A surface that mixes exposed leucines with acidic and basic side chains poses a chemical problem: a binder has to cover the greasy parts without stranding the charges beside them. The site here was such a surface, largely helical, on a DprA winged helix domain-containing protein from Bacteroidales.

Target sequence: MNYANLDRLKILDYLERCGNEASVIDIITYSGAEKLRVYSLITKMELNGEIKVLERTSFGAPTYVKII

The binder was a nanobody, numbered sequentially rather than by an antibody scheme, and at first it could not be placed on the target with confidence.

Starting nanobody: DVQLVESGGGLVQAGGSLRLSCAASGFTDGIRIDYWGRQAPGKGREWVSGITPRSGNTAYASSVKGRFTISRDNAKNTLYLQMNNLKPEDTALYYCVKIELTYSRGLPTYTEIDYWGQGTQVTVSS

Co-folded model of the target and the binder:
């Protein structure tokens, strides 16, 4: 069973409950989404225009995001 | 007690439509995600479509996107799946699932509880 779409919904629901923005660490910790999928889902959601990455590490990894 | 009761299944010819309902009772405000799944004879379970209860964000499996529509009536605490342009490969037992996430206070952990209905049979003849 492919849970990636369910995890996307868990991330969106968590962000909405947090005021439409949150750190990626909090998403991994609290959203209920599978933590190994969170970074790939954030990338896909950014490319689809569902979220915007506000902060990144010096190596480019997203650290803080908001719903568009 | 928490209960999920599906209805609306039946026999339909290919190209036809059905609307499934999932009536829920006994739930609290902790529900995070509602979804429909299905299981065809001799196959594993397949996630079909989900919706968030507050904002109504939706997602669909690629096999049903454009043909199925998930919706929710919060006043009736009822989840729907409108199925159009049905195909024989849509034949399955369809069930609703509600996911509750409960966070431990002061801890960076959560507990997930999944509630399942018994399912409603959909059979699509060619």
């Amino acid at each position: 069973m492919n849970y990636a779409n369910l995890d996307r919904l868990k991330i969106l629901d968590y962000l909405e409950r947090c005021g439409n923005e949150a750190s990626v660490i909090d998403i991994i910790t609290y959203s209920g989404a599978e933590k190994l999928r969170v970074y790939s889902l954030i990338t896909k959601m950014e490319l689809n225009g569902e979220i915007k990455v506000l902060e990144r590490t010096s190596f480019g990894a997203p650290t803080y995001v908001k719903i568009i | 007690d928490v209960q999920l009761v599906e209805s609306g299944g039946g026999l339909v010819q290919a190209g036809g439509s059905l609307r499934l309902s999932c009536a829920a009772s006994g739930f609290t405000d902790g529900i995070r995600i509602d979804y429909w799944g299905r299981q065809a004879p001799g196959k594993g379970r397949e996630w079909v479509s989900g919706i968030t209860p507050r904002s109504g964000n939706t997602a669909y499996a690629s096999s049903v996107k454009g043909r199925f529509t998930i919706s929710r009536d919060n006043a009736k605490n009822t989840l729907y799946l409108q199925m159009n342009n049905l195909k024989p490969e849509d034949t399955a037992l369809y069930y609703c699932v509600k996911i509750e996430l409960t966070y431990s206070r002061g801890l960076p952990t959560y507990t997930e509880i999944d509630y399942w209905g018994q399912g409603t049979q959909v059979t699509v003849s060619s």

All structures and binding effects described here came from computation, not from laboratory measurement. Each mutant was built on the incumbent, the best design so far, and compared with it. Mutations were always in the binder.

## Mutant 1: Arg32 and Arg54

Arg32 to His in CDR1 was paired with Arg54 to Tyr in CDR2; neither arginine had a known partner. For this variant, the predicted strength of binding shrank. Its placement remained uncertain, so no contact could explain the cost of removing these positive charges.

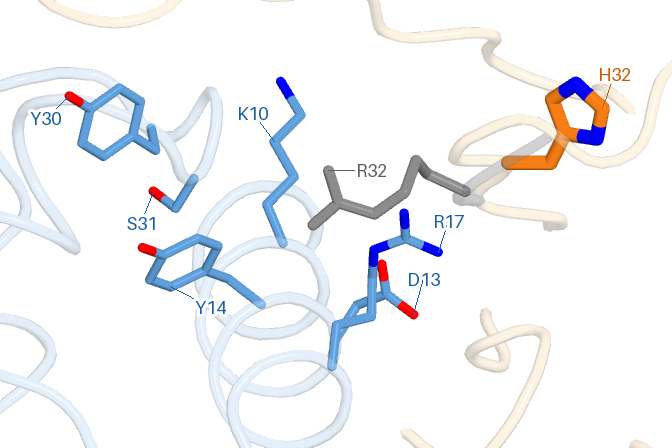
Arg32 to His near target Lys10, Asp13 and Arg17, with the old side chain gray, the new one orange and target residues blue. Dashes in these pictures mark polar contacts in a single prediction; the description keeps to bonds found in a majority of the models.

## Mutant 2: Ile31 and Glu112

Ile31 to Pro in CDR1 came with Glu112 to Met in CDR3, again without known contacts. Relative to the incumbent, the pair seemed to disfavor complex formation in the model. Proline restricts a backbone and methionine removes the charge, but with no reliable pose neither could be blamed.

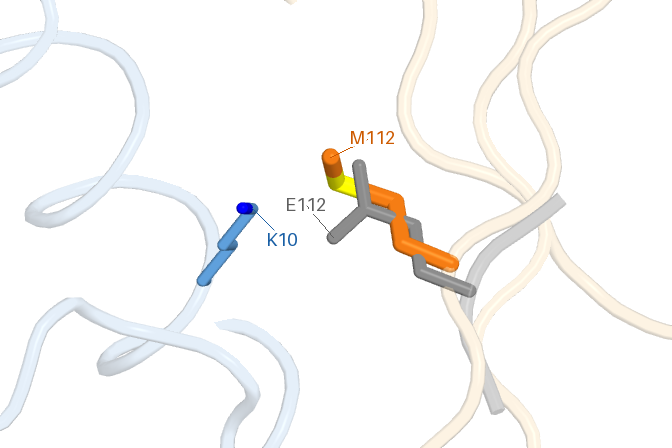
Glu112 to Met near target Lys10.

## Mutant 3: Gly50 and Leu107

Gly50 to Ile in CDR2 and Leu107 to Tyr in CDR3 enlarged residues whose partners were unknown. The variant showed poorer predicted binding. The extra bulk brought no well-defined interface, leaving the cause open.

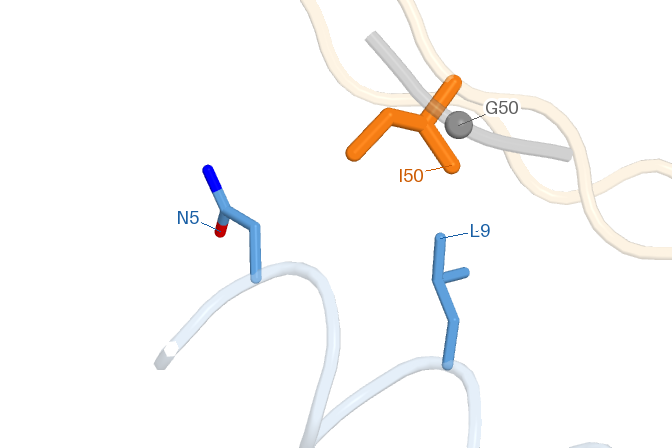
Gly50 to Ile near target Asn5 and Leu9.

## Mutant 4: Ile33 and Tyr35

Ile33 to Glu and Tyr35 to Val altered CDR1, whose contacts were still undefined. In silico, these mutations were expected to lower affinity. Both reduced nonpolar surface, but the pose stayed too doubtful to support an explanation. The starting design remained the incumbent.

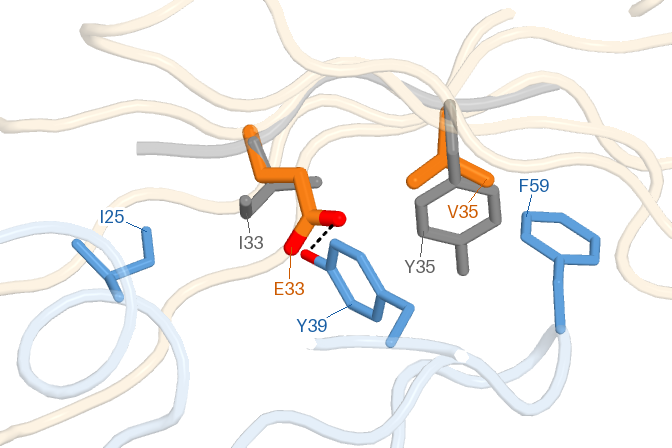
Ile33 to Glu and Tyr35 to Val, with target Ile25, Tyr39 and Phe59 and the old binder overlaid on the new pose.

## Mutant 5: Asn57 and Ile99

Asn57 to Arg in CDR2 was combined with Ile99 to Leu in CDR3, both previously without assignable partners. For this variant, the predicted strength of binding grew sharply, and both mutations were carried forward.

A defined pose emerged. Arg57 lay against target Leu12, formed a salt bridge with Glu16 and hydrogen-bonded to the backbone of Ile68, while binder Leu99 met target Leu6. Arginine plausibly suited this mixed patch because it offers a hydrocarbon stem and a charged, hydrogen-donating tip. The credit could not be divided between the mutations.

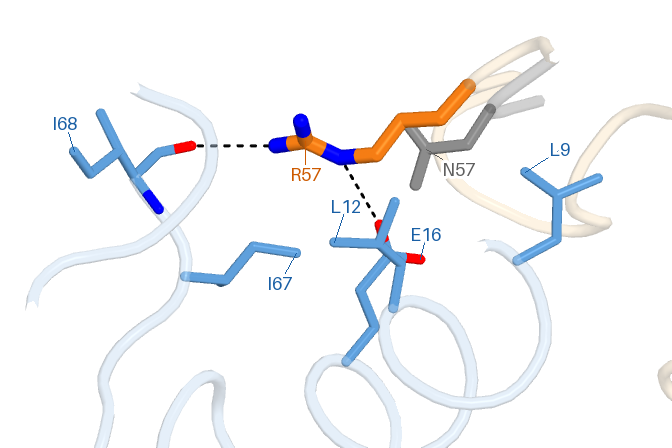
Asn57 to Arg among target Leu9, Leu12, Glu16, Ile67 and Ile68.

## Mutant 6: Pro108

Pro108 to Gly changed a CDR3 residue with no lasting target contact. Relative to the new incumbent, it seemed to disfavor the modelled complex. Gly108 also made no contact. Binder Arg32 gained a salt bridge to target Asp13, but binder Ile31, Ile33 and Trp47 lost their packing against Arg17, Asp13 and Leu9, respectively. The proline may have helped by stiffening the loop.

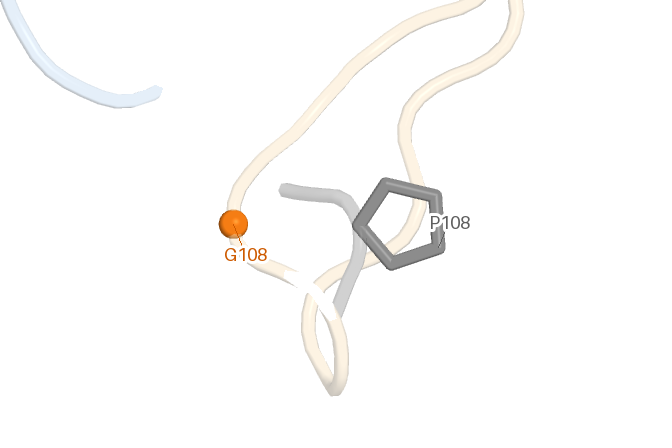
Pro108 to Gly, with no target residue close enough to draw.

## Mutant 7: Leu107

Leu107 to Gly removed the neighboring side chain, which likewise had no steady partner. The variant showed poorer computed binding. Gly107 stayed clear of the target, yet binder Leu101 lost a backbone hydrogen bond to target Arg17, and binder Tyr103 left Tyr14 and Arg17. In this setting, glycine apparently disturbed other parts of CDR3.

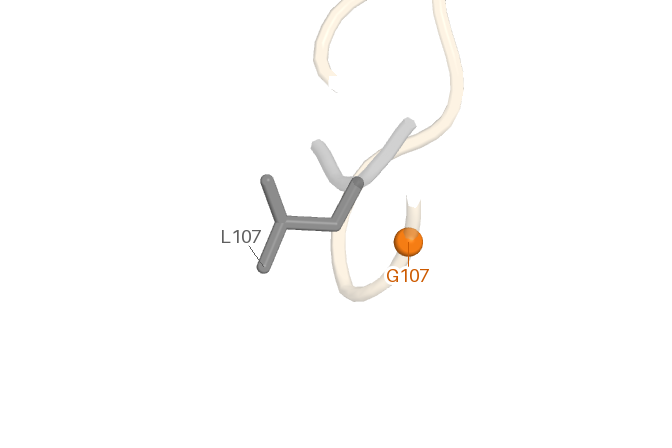
Leu107 to Gly, with no target residue nearby.

## Mutant 8: Thr109

Thr109 to Leu replaced a CDR3 residue that rested against target Thr29 and Tyr30 and hydrogen-bonded to the Thr29 backbone. In silico, it was expected to lower affinity. Leu109 only grazed Thr29, and contacts shifted elsewhere. Threonine's small size and hydroxyl probably suited that exposed backbone better.

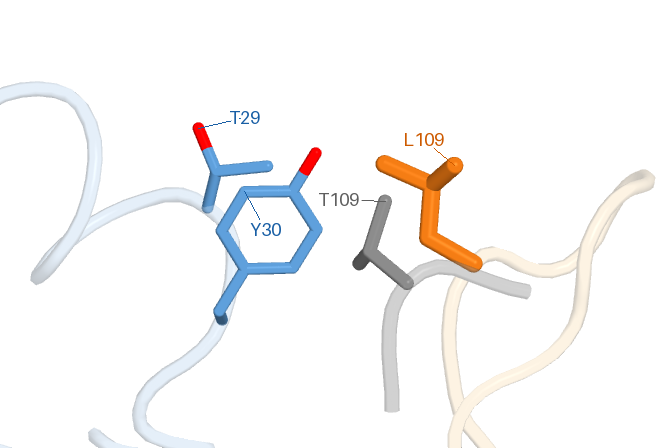
Thr109 to Leu beside target Thr29 and Tyr30.

## Mutant 9: Ser55

Ser55 to Gly altered a CDR2 residue hydrogen-bonded to target Glu16. For this variant, the predicted strength of binding shrank. Gly55 made no lasting contact, and new CDR3 interactions came with losses elsewhere. The target's carboxylate had lost a hydroxyl partner, a likely source of the cost.

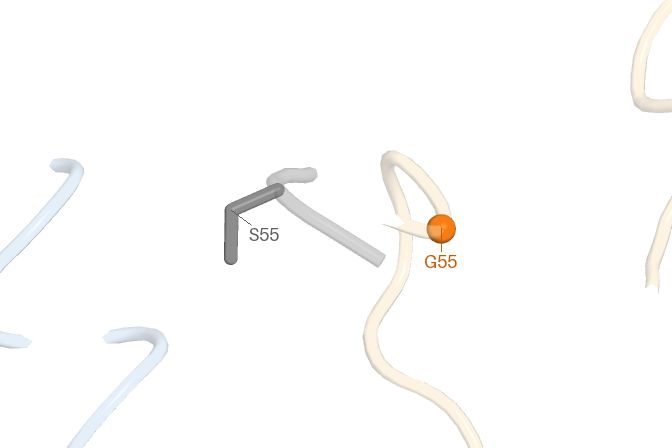
Ser55 to Gly, with the old binder overlaid on the new pose and no target residue nearby.

## Mutant 10: Pro53 and Leu107

Pro53 to Val in CDR2 was paired with Leu107 to Gly. The proline had touched target Asp13, while the leucine had no steady partner. Relative to the incumbent, the pair seemed to favor complex formation in the model, and both were kept.

Neither new residue held a target contact, but binder Arg32 settled against target Asp13 and Arg17 as binder Ile33 and Ile31 withdrew from them. Since Gly107 alone had been unfavorable, Val53 made the difference in this pair, perhaps by letting the neighboring loops rearrange.

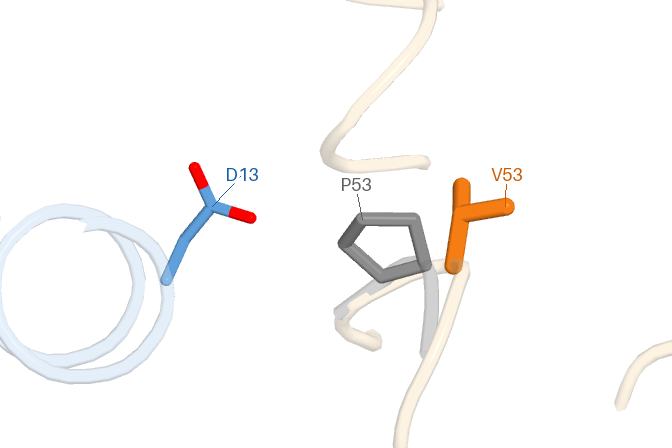
Pro53 to Val near target Asp13.

## Mutant 11: Ile33 and Thr52

Ile33 to Tyr came with Thr52 to Lys in CDR2. The isoleucine had touched target Leu6, Leu9 and Lys10, and the threonine Leu9. The variant showed much poorer predicted binding, and no dependable pose survived. A large ring and a long, charged chain may have overcrowded the leucine patch, though either could have been responsible.

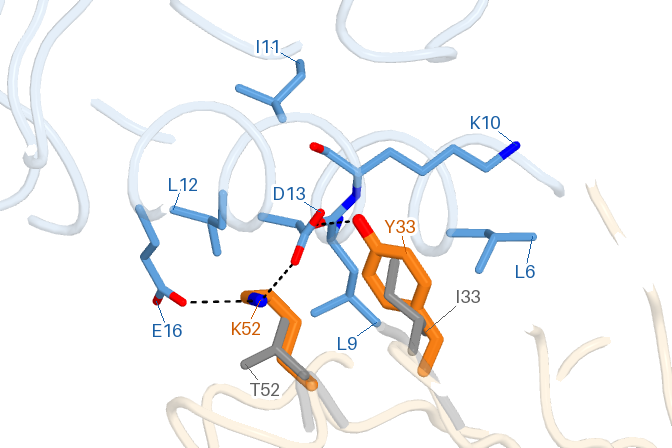
Ile33 to Tyr and Thr52 to Lys near target Leu6, Leu9, Lys10 and Asp13.

## Mutant 12: Gly50 and Tyr110

Gly50 to Asp was combined with Tyr110 to Asn in CDR3. The glycine had brushed target Leu9, and the tyrosine had rested against target Ser31 and Gly32. In silico, the pair was expected to lower affinity greatly.

Asp50 formed a salt bridge with target Arg8 and pressed against Leu9, while Asn110 had no steady partner. Binder Tyr35 and Trp47 both lost target Leu6. The salt bridge apparently could not repay a carboxylate beside a leucine, the missing aromatic ring, or both.

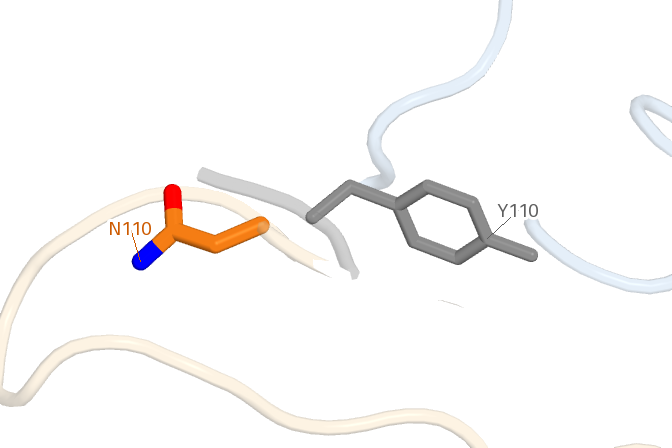
Tyr110 to Asn, with the old binder overlaid on the new pose and no target residue nearby.

## Mutant 13: Glu100

Glu100 to Arg reversed a CDR3 charge that had no lasting target contact. For this variant, the predicted strength of binding grew, and it became the incumbent.

Arg100 had no steady partner either, but the loop's contacts changed. Binder Leu101 met target Arg17, Pro108 met Tyr30 and Tyr110 met Lys10, while binder Tyr103 left Tyr14, Arg17 and Tyr30. The benefit was probably indirect, through loop shape or overall charge.

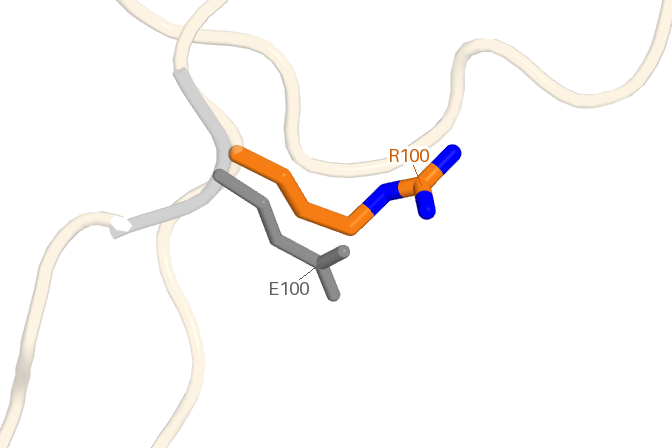
Glu100 to Arg, with no target residue within drawing range.

## Mutant 14: Thr52

Thr52 to Ser removed a methyl group from a residue touching target Leu9. Relative to the incumbent, it seemed to disfavor the modelled complex. Ser52 only skimmed target Asp13 and Glu16, and binder Trp47 also lost Leu9. The methyl had probably helped cover that leucine.

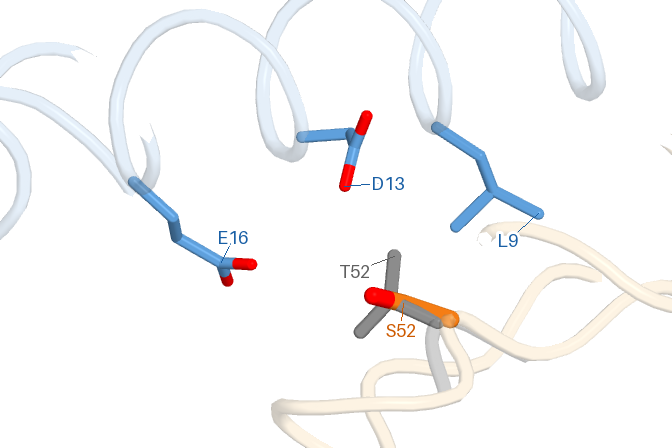
Thr52 to Ser near target Leu9, Asp13 and Glu16.

## Mutant 15: Arg32

Arg32 to Leu replaced a residue that formed a salt bridge with target Asp13 but also lay against the like-charged Arg17. The variant showed essentially unchanged predicted binding and was not adopted. Leu32 made only glancing contact with both. Lost attraction and relieved repulsion may have cancelled, although contacts also shifted elsewhere.

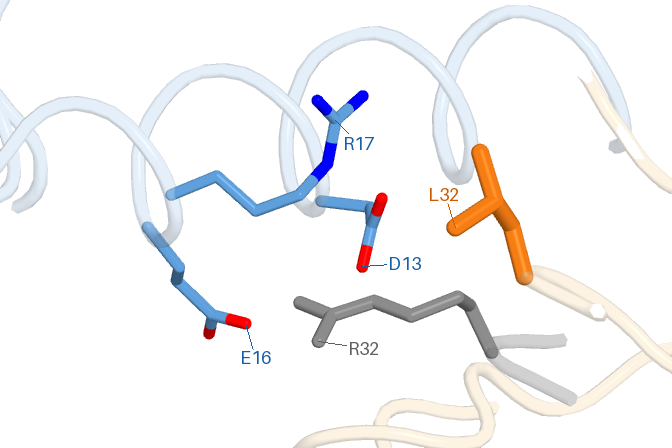
Arg32 to Leu near target Asp13, Glu16 and Arg17.

## Mutant 16: Gly50

Gly50 to Ala added a methyl group where the backbone just reached target Leu9. In silico, it was expected to lower affinity. Ala50 grazed target Leu6 and Leu9, while binder Trp47 lost Leu9 and binder Arg57 lost Ile67 and Ile68. There seemed to be little room here, consistent with the earlier paired mutants carrying isoleucine or aspartate.

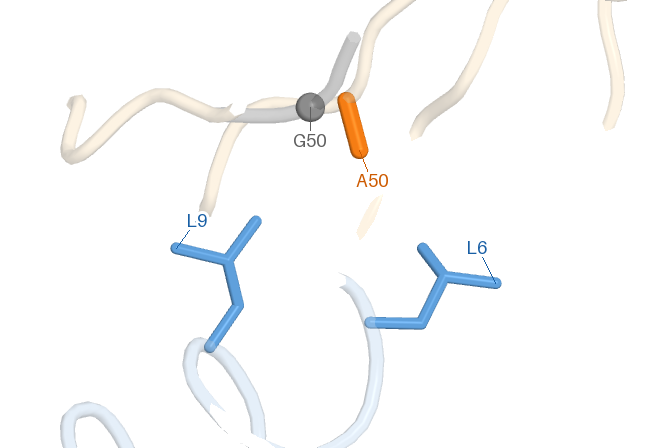
Gly50 to Ala beside target Leu6 and Leu9.

## Mutant 17: Val53 and Leu99

Val53 to Pro and Leu99 to Ile restored the starting residues. The valine had no steady partner, and the leucine touched target Leu6. For this variant, the predicted strength of binding shrank sharply.

Pro53 brushed target Asp13 and Arg17, and Ile99 touched Leu6 and Lys10, but binder Arg57 lost its hydrogen bond to Ile68 and binder Ala59 left Asn5. Proline's rigidity or isoleucine's branching near the backbone may have shifted the fit; the pairing left open which.

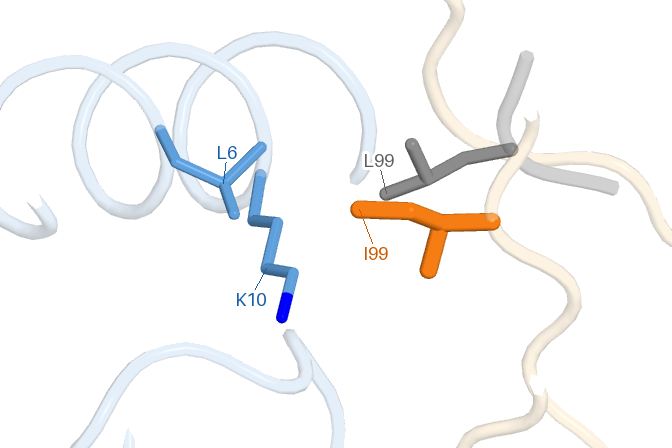
Leu99 to Ile beside target Leu6 and Lys10.

## Mutant 18: Tyr110

Tyr110 to Trp replaced a residue that now lay against target Lys10 and hydrogen-bonded to Asp13 and Arg17. Relative to the incumbent, it seemed to disfavor complex formation in the model. Trp110 rested on target Gly32 instead. Tyrosine's hydroxyl can both donate and accept hydrogen bonds, which probably suited that acid and base as the indole could not.

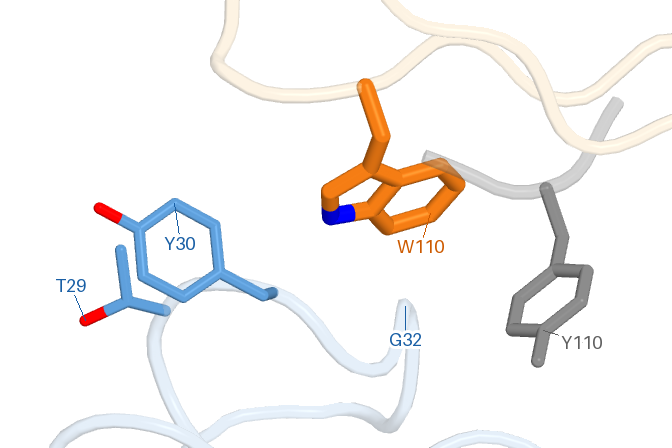
Tyr110 to Trp near target Thr29, Tyr30 and Gly32, with the old binder overlaid on the new pose.

## Mutant 19: Arg32

Arg32 to Gln put a neutral amide in place of the charge lying between target Asp13 and Arg17. The variant showed poorer computed binding. Gln32 hydrogen-bonded to Arg17 and lost Asp13, while binder Leu101 left Arg17 and Pro108 left Tyr30. Because leucine had been tolerated, the missing salt bridge alone could not explain this; the CDR3 disturbance may have mattered more.

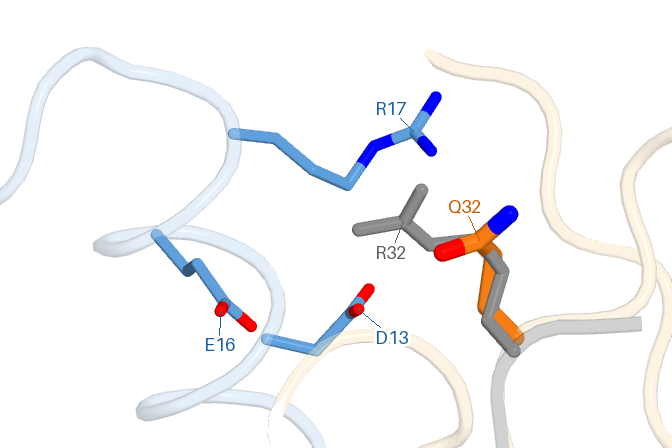
Arg32 to Gln near target Asp13, Glu16 and Arg17.

## What the target wanted

The best design was mutant 13, carrying Pro53 to Val, Asn57 to Arg, Ile99 to Leu, Glu100 to Arg and Leu107 to Gly. Its predicted binding was far better than the start's, though the modelled interface was only moderately confident.

Final nanobody: DVQLVESGGGLVQAGGSLRLSCAASGFTDGIRIDYWGRQAPGKGREWVSGITVRSGRTAYASSVKGRFTISRDNAKNTLYLQMNNLKPEDTALYYCVKLRLTYSRGGPTYTEIDYWGQGTQVTVSS

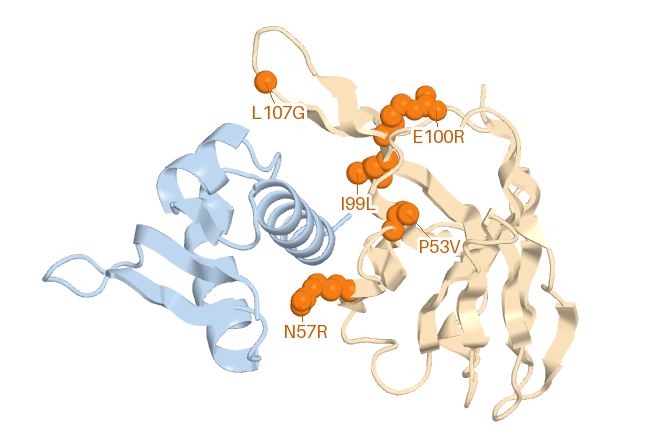
The final complex, with the target pale blue, the binder pale orange and side chains that differ from the start as orange spheres.

The predictions favored close nonpolar cover for target Leu6 and Leu9, supplied by binder Ile33, Tyr35, Thr52, Ala59, Leu99 and framework Trp47, with glycine leaving room at position 50. Around that patch they favored matched polar groups: binder Arg57 and Ser55 for target Glu16, and binder Tyr110 for Asp13 and Arg17. Binder Leu101 and Pro108 extended the packing to target Arg17 and Tyr30. Val53 and Arg100 seemed to help indirectly, and position 32 accepted arginine or leucine better than glutamine.

The predictions disfavored crowding the leucine patch or placing charges against it, trimming Thr52, giving up the hydroxyls of Ser55, Thr109 or Tyr110, and replacing Pro108 with glycine. A new salt bridge or hydrogen bond was no guarantee of better predicted binding when the surrounding fit suffered.